Designing a minibinder against a Streptomyces PASTA domain-containing protein

The surface this binder covers on its target, a PASTA domain-containing protein from Streptomyces, is made mostly of loops, with a little helix and strand alongside. It presents aromatic and other hydrophobic side chains among polar and charged ones. Every structure and binding outcome here comes from computation, and none has been measured.

Target sequence: MMKRILTTSFLVLSCLVPAAPAQADGPERMPQVAGQGLVAAYRALNFDTSVQLRDGRGAGRHVLWPASWKVCSQSPEAAAPLQGRHATLTVVKTHEACPA

Starting binder, a helical design of 92 residues: QSLFKKNLDRLIQMIVMELFMEIKDPKIAERFRKKLYKEAKKDANTIKEFIKVAKKVLKEIVKENGIEYDDEDFDEEDDKELEKLLEELANQ

At the start, the binder's first helix lays Met14, Met17, Glu18 and Met21 against target Phe47. Its third and fourth helices and the loop between them gather around target Trp65, while binder Asp78 hydrogen-bonds to target Ser68 and Thr94. Substitutions always refer to the binder. Each candidate is made from the best design so far, the incumbent, and replaces it only if predicted to be better.

Would D70Y with E81Q hurt the binder's grip on the target? Yes, it is predicted to weaken binding. In the fourth helix, Glu81 rests on target Ala40 and hydrogen-bonds to its backbone, whereas Gln81 only grazes target Gly37. In the binder's loop, Tyr70 gives up the aspartate's faint contact with target Lys93. Either loss could contribute.

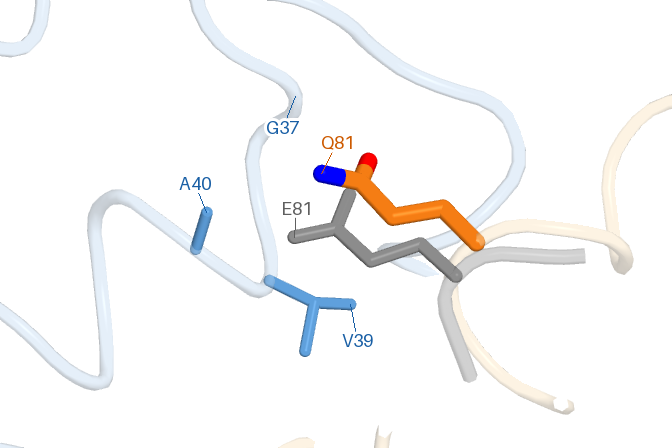
E81Q beside target Gly37, Val39 and Ala40, with the old side chain in gray, the new one in orange and the target's residues in blue. Only one of the repeated predictions is pictured each time, with dashes for its possible hydrogen bonds; the description keeps to bonds found in a majority of the models.

If E18K and D79F were made, would you expect a stronger or weaker binder? Much weaker, by prediction. Binder Glu18 lies against target Val39 and Phe47, and Asp79, in the binder's fourth helix, hydrogen-bonds to target Trp65. With one charge reversed and the other replaced by a ring, the binder cannot be placed reliably, so there are no new contacts to interpret.

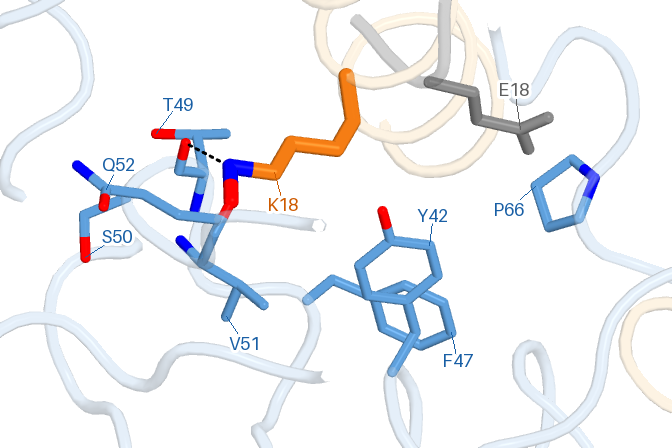
E18K with target residues including Tyr42, Phe47, Thr49 and Pro66.

What effect do L19W and K55L have on affinity? Predicted affinity falls sharply. In the first helix, Leu19 touches target Pro66, but the bulkier Trp19 meets target Leu64 instead. Leu55, in the third helix, keeps the lysine's contact with target Trp65. Binder Ala54 loses that tryptophan and binder Asp78 loses its bond to target Ser68, which suggests that the pair disturbs the surrounding fit.

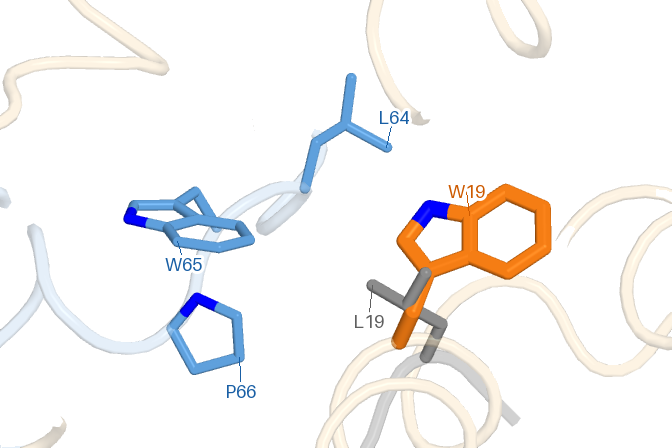
L19W beside target Leu64, Trp65 and Pro66.

Does the candidate with I15Q and I23L bind more tightly than the incumbent? Yes, it is predicted to, and both first-helix substitutions are carried forward. Gln15 settles against target Trp65, which Ile15 only brushes, and Leu23 makes a new, light contact with target His62. Binder Glu22 leaves target Leu53 and hydrogen-bonds to that histidine, while binder Glu18 trades target Val39 for Pro66. The helix may sit better against this target loop, though neither substitution can be credited alone.

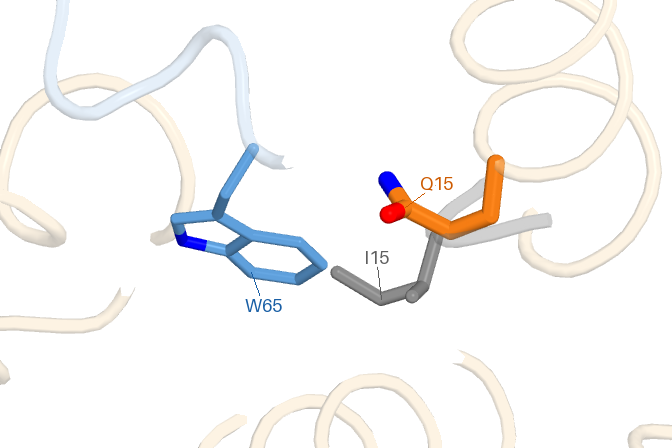
I15Q beside target Trp65.

So if I introduce A29K and D78M, does binding go down? Yes, it drops in the prediction. Position 29, in the second helix, has no lasting target contact either way. In the fourth helix, Met78 still touches target Thr94 but lacks the aspartate's hydrogen bonds to it and to target Ser68. Losing that polar anchor may be why the binder shifts and its Gln15 leaves target Trp65.

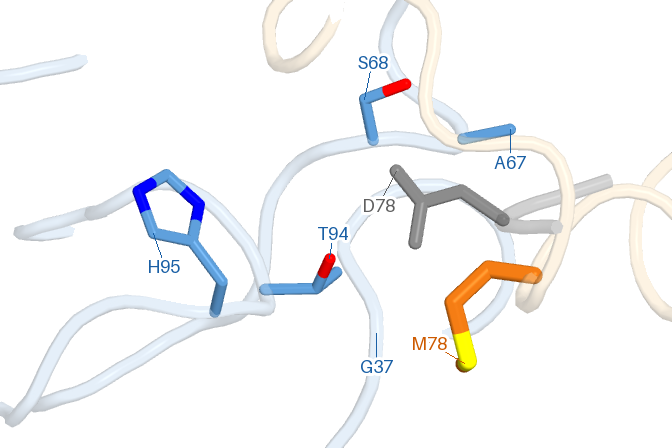
D78M with target residues including Ala67, Ser68, Thr94 and His95.

Would M17F, K24Y and K55V together loosen the binder's hold? Yes, weaker binding is expected. Met17 lies against target Phe47, but Phe17 only skims target Thr49. Just past the first helix, Tyr24 loses the lysine's hydrogen bond to the backbone of that threonine, while Val55 stays on target Trp65. The binder moves and its Met21 comes off target Tyr42 and Phe47, so the added rings bring no evident gain in packing.

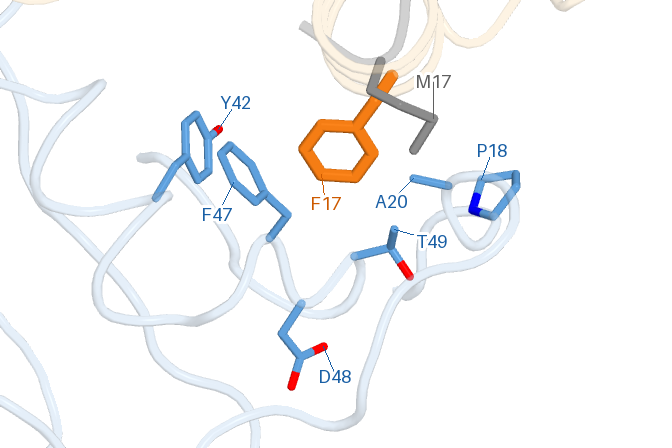
M17F, with the old binder laid onto the new pose, near target Tyr42, Phe47, Asp48 and Thr49.

With D9Q and E30T, would you call the result a stronger or weaker binder? Weaker, as modelled. These positions, in the first and second helices, make no steady contact with the target before or after. Even so, the binder shifts, its Met17 leaving target Phe47, its Phe20 leaving target Thr49 and its Met21 leaving target Tyr42. The contacts do not explain why it moves.

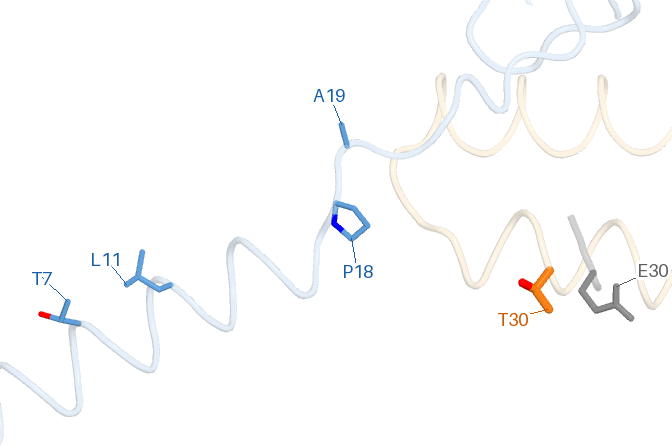
E30T with target Thr7, Leu11, Pro18 and Ala19.

How do Q13V, L23R and L58T change affinity? Computed affinity decreases. Val13, in the first helix, gains a contact with target Thr49, but Arg23 loses the light touch on target His62. In the third helix, Leu58 spans target Leu64 and Trp65, whereas the smaller, more polar Thr58 reaches only the tryptophan. The binder also changes position. Removing hydrophobic cover from this target loop is a plausible cost.

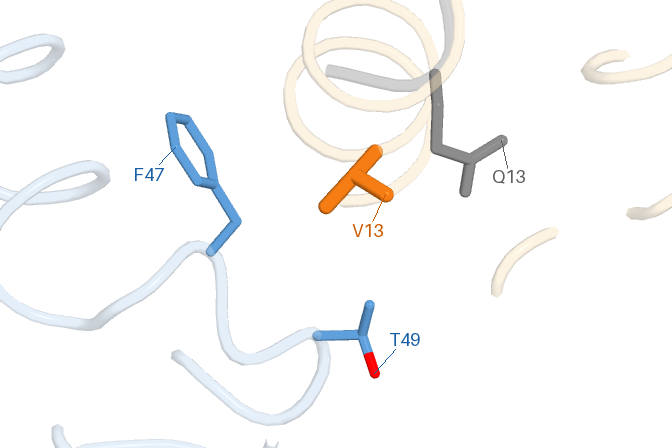
Q13V, with the old binder laid onto the new pose, near target Phe47 and Thr49.

Does the candidate with P26W and D78N bind more tightly than the incumbent? No, predicted binding is essentially unchanged, and the incumbent stays. Position 26, in the second helix, remains out of contact. Asn78 packs less against target Thr94 but keeps the hydrogen bonds to both it and target Ser68. Set beside the methionine result, this suggests that those bonds matter more than the negative charge.

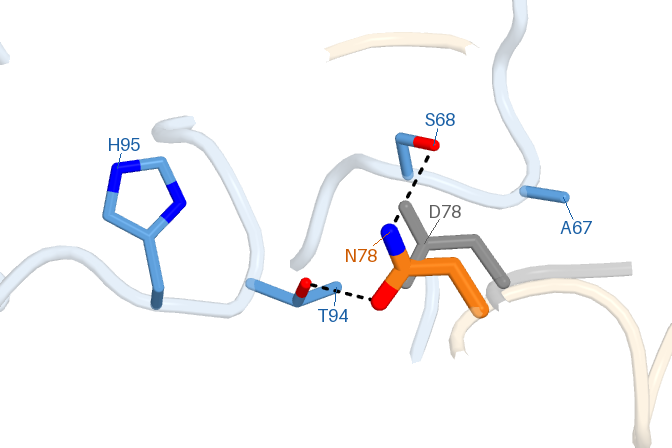
D78N beside target Ala67, Ser68, Thr94 and His95.

If I introduce D9Y and E18S, does binding fall? Yes, it is predicted to. Position 9 again stays clear of the target. Ser18 exchanges the glutamate's packing against target Pro66 for a hydrogen bond to the backbone of target Val63, and the binder shifts. Serine may be too small to fill this largely hydrophobic site, and a new hydrogen bond need not repay lost packing.

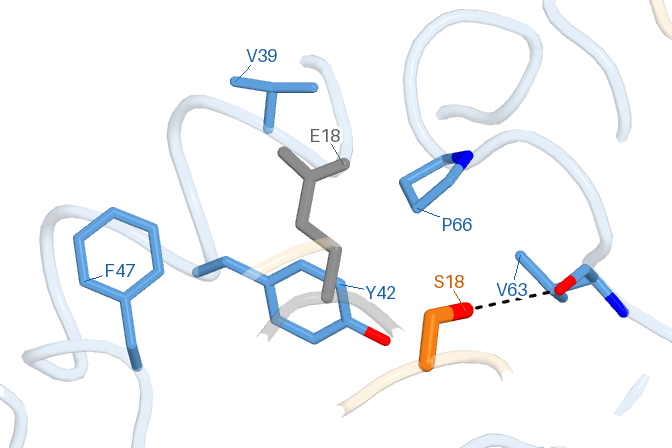
E18S among target Val39, Tyr42, Phe47, Val63 and Pro66.

Would D9P, M17L and K27E hurt the binder's grip? No, predicted binding holds steady, though with no gain the candidate is set aside. Neither position 9 nor position 27, in the second helix, engages the target. Leu17 only brushes target Phe47 and Thr49, where methionine packs against the phenylalanine, and binder Met21 loses target Asp48. Close packing at position 17 thus seems dispensable.

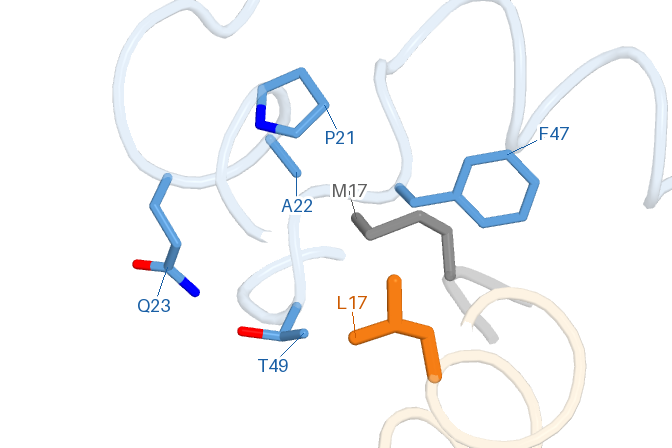
M17L with target residues including Pro21, Phe47 and Thr49.

If D9I, A54I and F74V were made, would the binder be stronger or weaker? Weaker, according to the prediction. Ile9 makes no steady contact, and Ile54, in the third helix, keeps alanine's contact with target Trp65. In the binder's loop, however, Phe74 lies on that tryptophan, while Val74 meets target Leu64. The binder shifts and its Met14 and Met17 leave target Phe47, perhaps because the pocket around the tryptophan has changed shape.

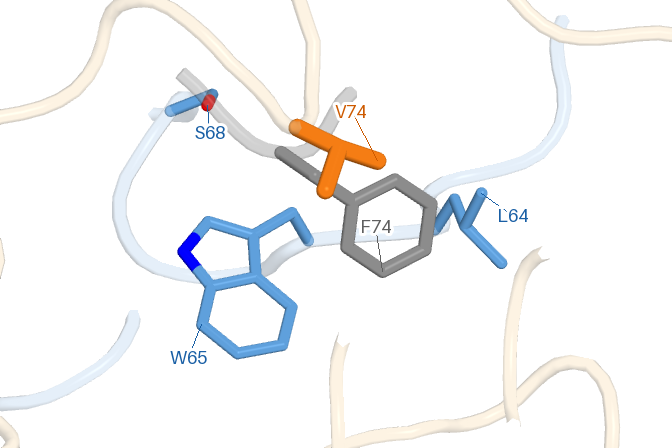
F74V beside target Leu64, Trp65 and Ser68.

What do E30I and D79F do to affinity? Modelled affinity decreases. Position 30 stays off the target, and Phe79 loses the aspartate's hydrogen bond to target Trp65 without finding another partner. Binder Phe74 also leaves that tryptophan, and binder Asp78 loses its bond to target Thr94. A carboxylate can accept a hydrogen bond from tryptophan's ring NH, a role phenylalanine cannot fill, which may be why both candidates carrying D79F fare poorly.

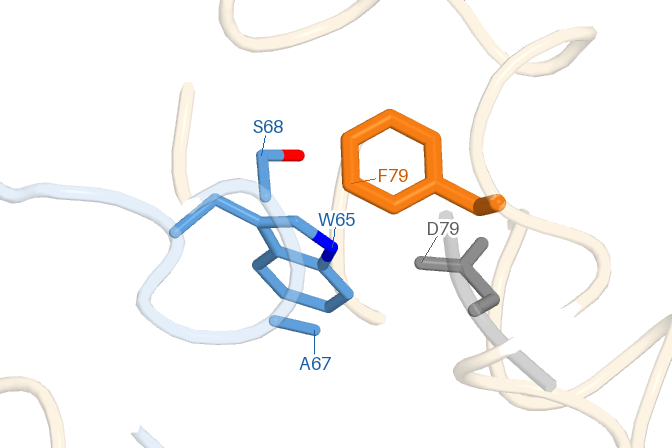
D79F beside target Trp65, Ala67 and Ser68.

Does the candidate with L8Y and D78F hold the target more tightly than the incumbent? No, predicted binding is far weaker. Leu8, in the first helix, has no lasting target contact, while Asp78 bonds to target Ser68 and Thr94. The candidate has no trustworthy bound position, so its contacts are unknown. A bulky ring probably suits those hydroxyl groups poorly, although Tyr8 could also disturb the binder's own fold.

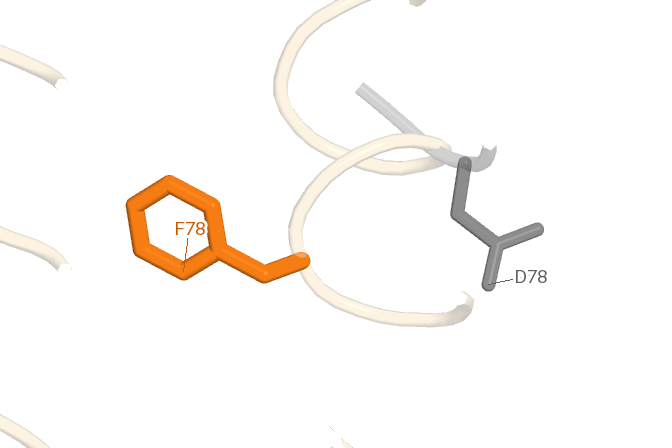
D78F, with the old binder laid onto the new pose and no target residue close enough to be drawn.

So if I introduce E22S and R31K, does binding go down? No, it is predicted to go up, and this candidate becomes the incumbent. Glu22 hydrogen-bonds to target His62 and the backbone of target Val63. Ser22 still touches that valine but bonds to target Tyr42. Binder Glu18 gains target Val39 and Tyr42, and binder Leu23 settles onto target His62, although binder Gln15 leaves target Trp65. The shorter side chain may let the helix sit closer, but a contribution from Lys31, out of contact in the second helix, cannot be excluded.

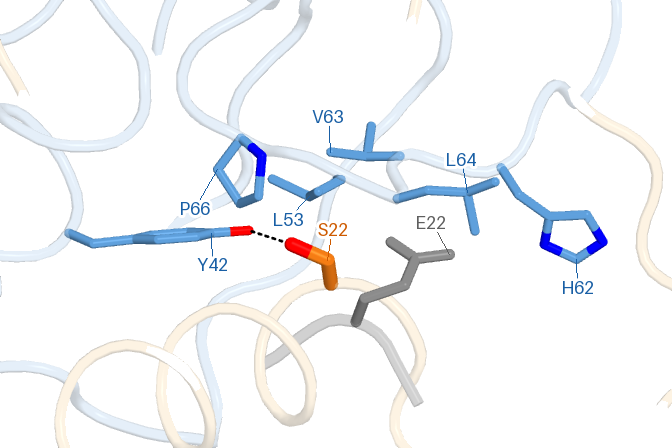
E22S with target residues including Tyr42, His62 and Val63.

Would S22Q with D73E weaken the binder's grip? Yes, the predicted grip is weaker. Gln22 keeps the bond to target Tyr42 and adds packing. In the binder's loop, Glu73 gives up the aspartate's salt bridge with target Lys93 and gains hydrogen bonds to target Trp69 and the backbone of target Leu64 and Trp65. Meanwhile binder Glu18 loses target Tyr42 and Pro66, and binder Leu23 loses target His62. The longer side chains appear to win contacts at the expense of other residues.

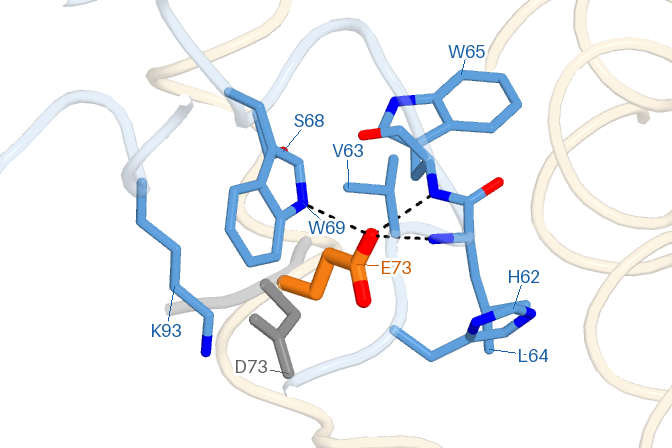
D73E with target residues including Leu64, Trp65, Ser68, Trp69 and Lys93.

If Q13E, E18L and K27E were made, would you call the result stronger or weaker? Stronger, by prediction, and all three are kept. Glu13 drops the glutamine's contact with target Pro21, and position 27 stays off the target. Glu18 touches target Val39, Tyr42 and Pro66, whereas Leu18 lies against the rings of target Tyr42 and Phe47. Binder Gln15 regains target Trp65, and binder Leu85 reaches target Phe47. Leucine plausibly covers this aromatic patch without the cost of burying a charge, though it is never tested alone.

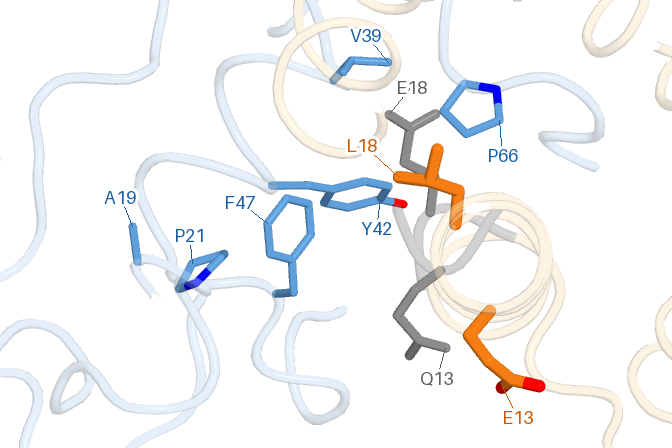
E18L and Q13E with target residues including Pro21, Val39, Tyr42, Phe47 and Pro66.

That last candidate is the best overall. It carries Q13E, I15Q, E18L, E22S, I23L, K27E and R31K, has a confidently modelled interface, and is predicted to bind far better than the starting design.

Final sequence: QSLFKKNLDRLIEMQVMLLFMSLKDPEIAEKFRKKLYKEAKKDANTIKEFIKVAKKVLKEIVKENGIEYDDEDFDEEDDKELEKLLEELANQ

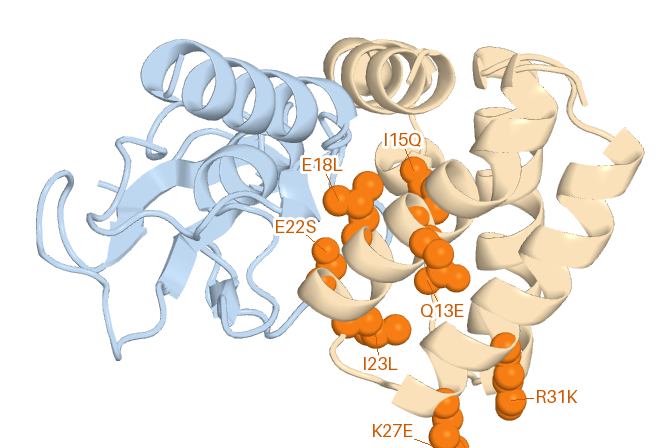
The whole final complex, with the target in pale blue, the binder in pale orange and the side chains that differ from the start as orange spheres.

The predictions favor a binder that covers two hydrophobic patches. Around target Tyr42 and Phe47, they favor nonpolar side chains such as the binder's Met14, Leu18, Met21 and Leu85, with a small hydrogen-bonding serine at position 22. Around target Leu64 and Trp65, they favor a close-fitting pocket that includes the binder's Gln15, Leu23, Ala54, Leu58, Phe74 and Leu82.

Beside these patches, the predictions favor short polar side chains on the binder: Asp73 for target Lys93, aspartate or asparagine at 78 for target Ser68 and Thr94, and Asp79 for target Trp65. Since every candidate combines substitutions, each preference is an inference. On that footing, the changes to avoid are hydrophobic residues at binder positions 78 and 79, lysine or serine at 18, a bulky ring at 19, smaller side chains at 58 and 74, and longer ones at 22 and 73 together.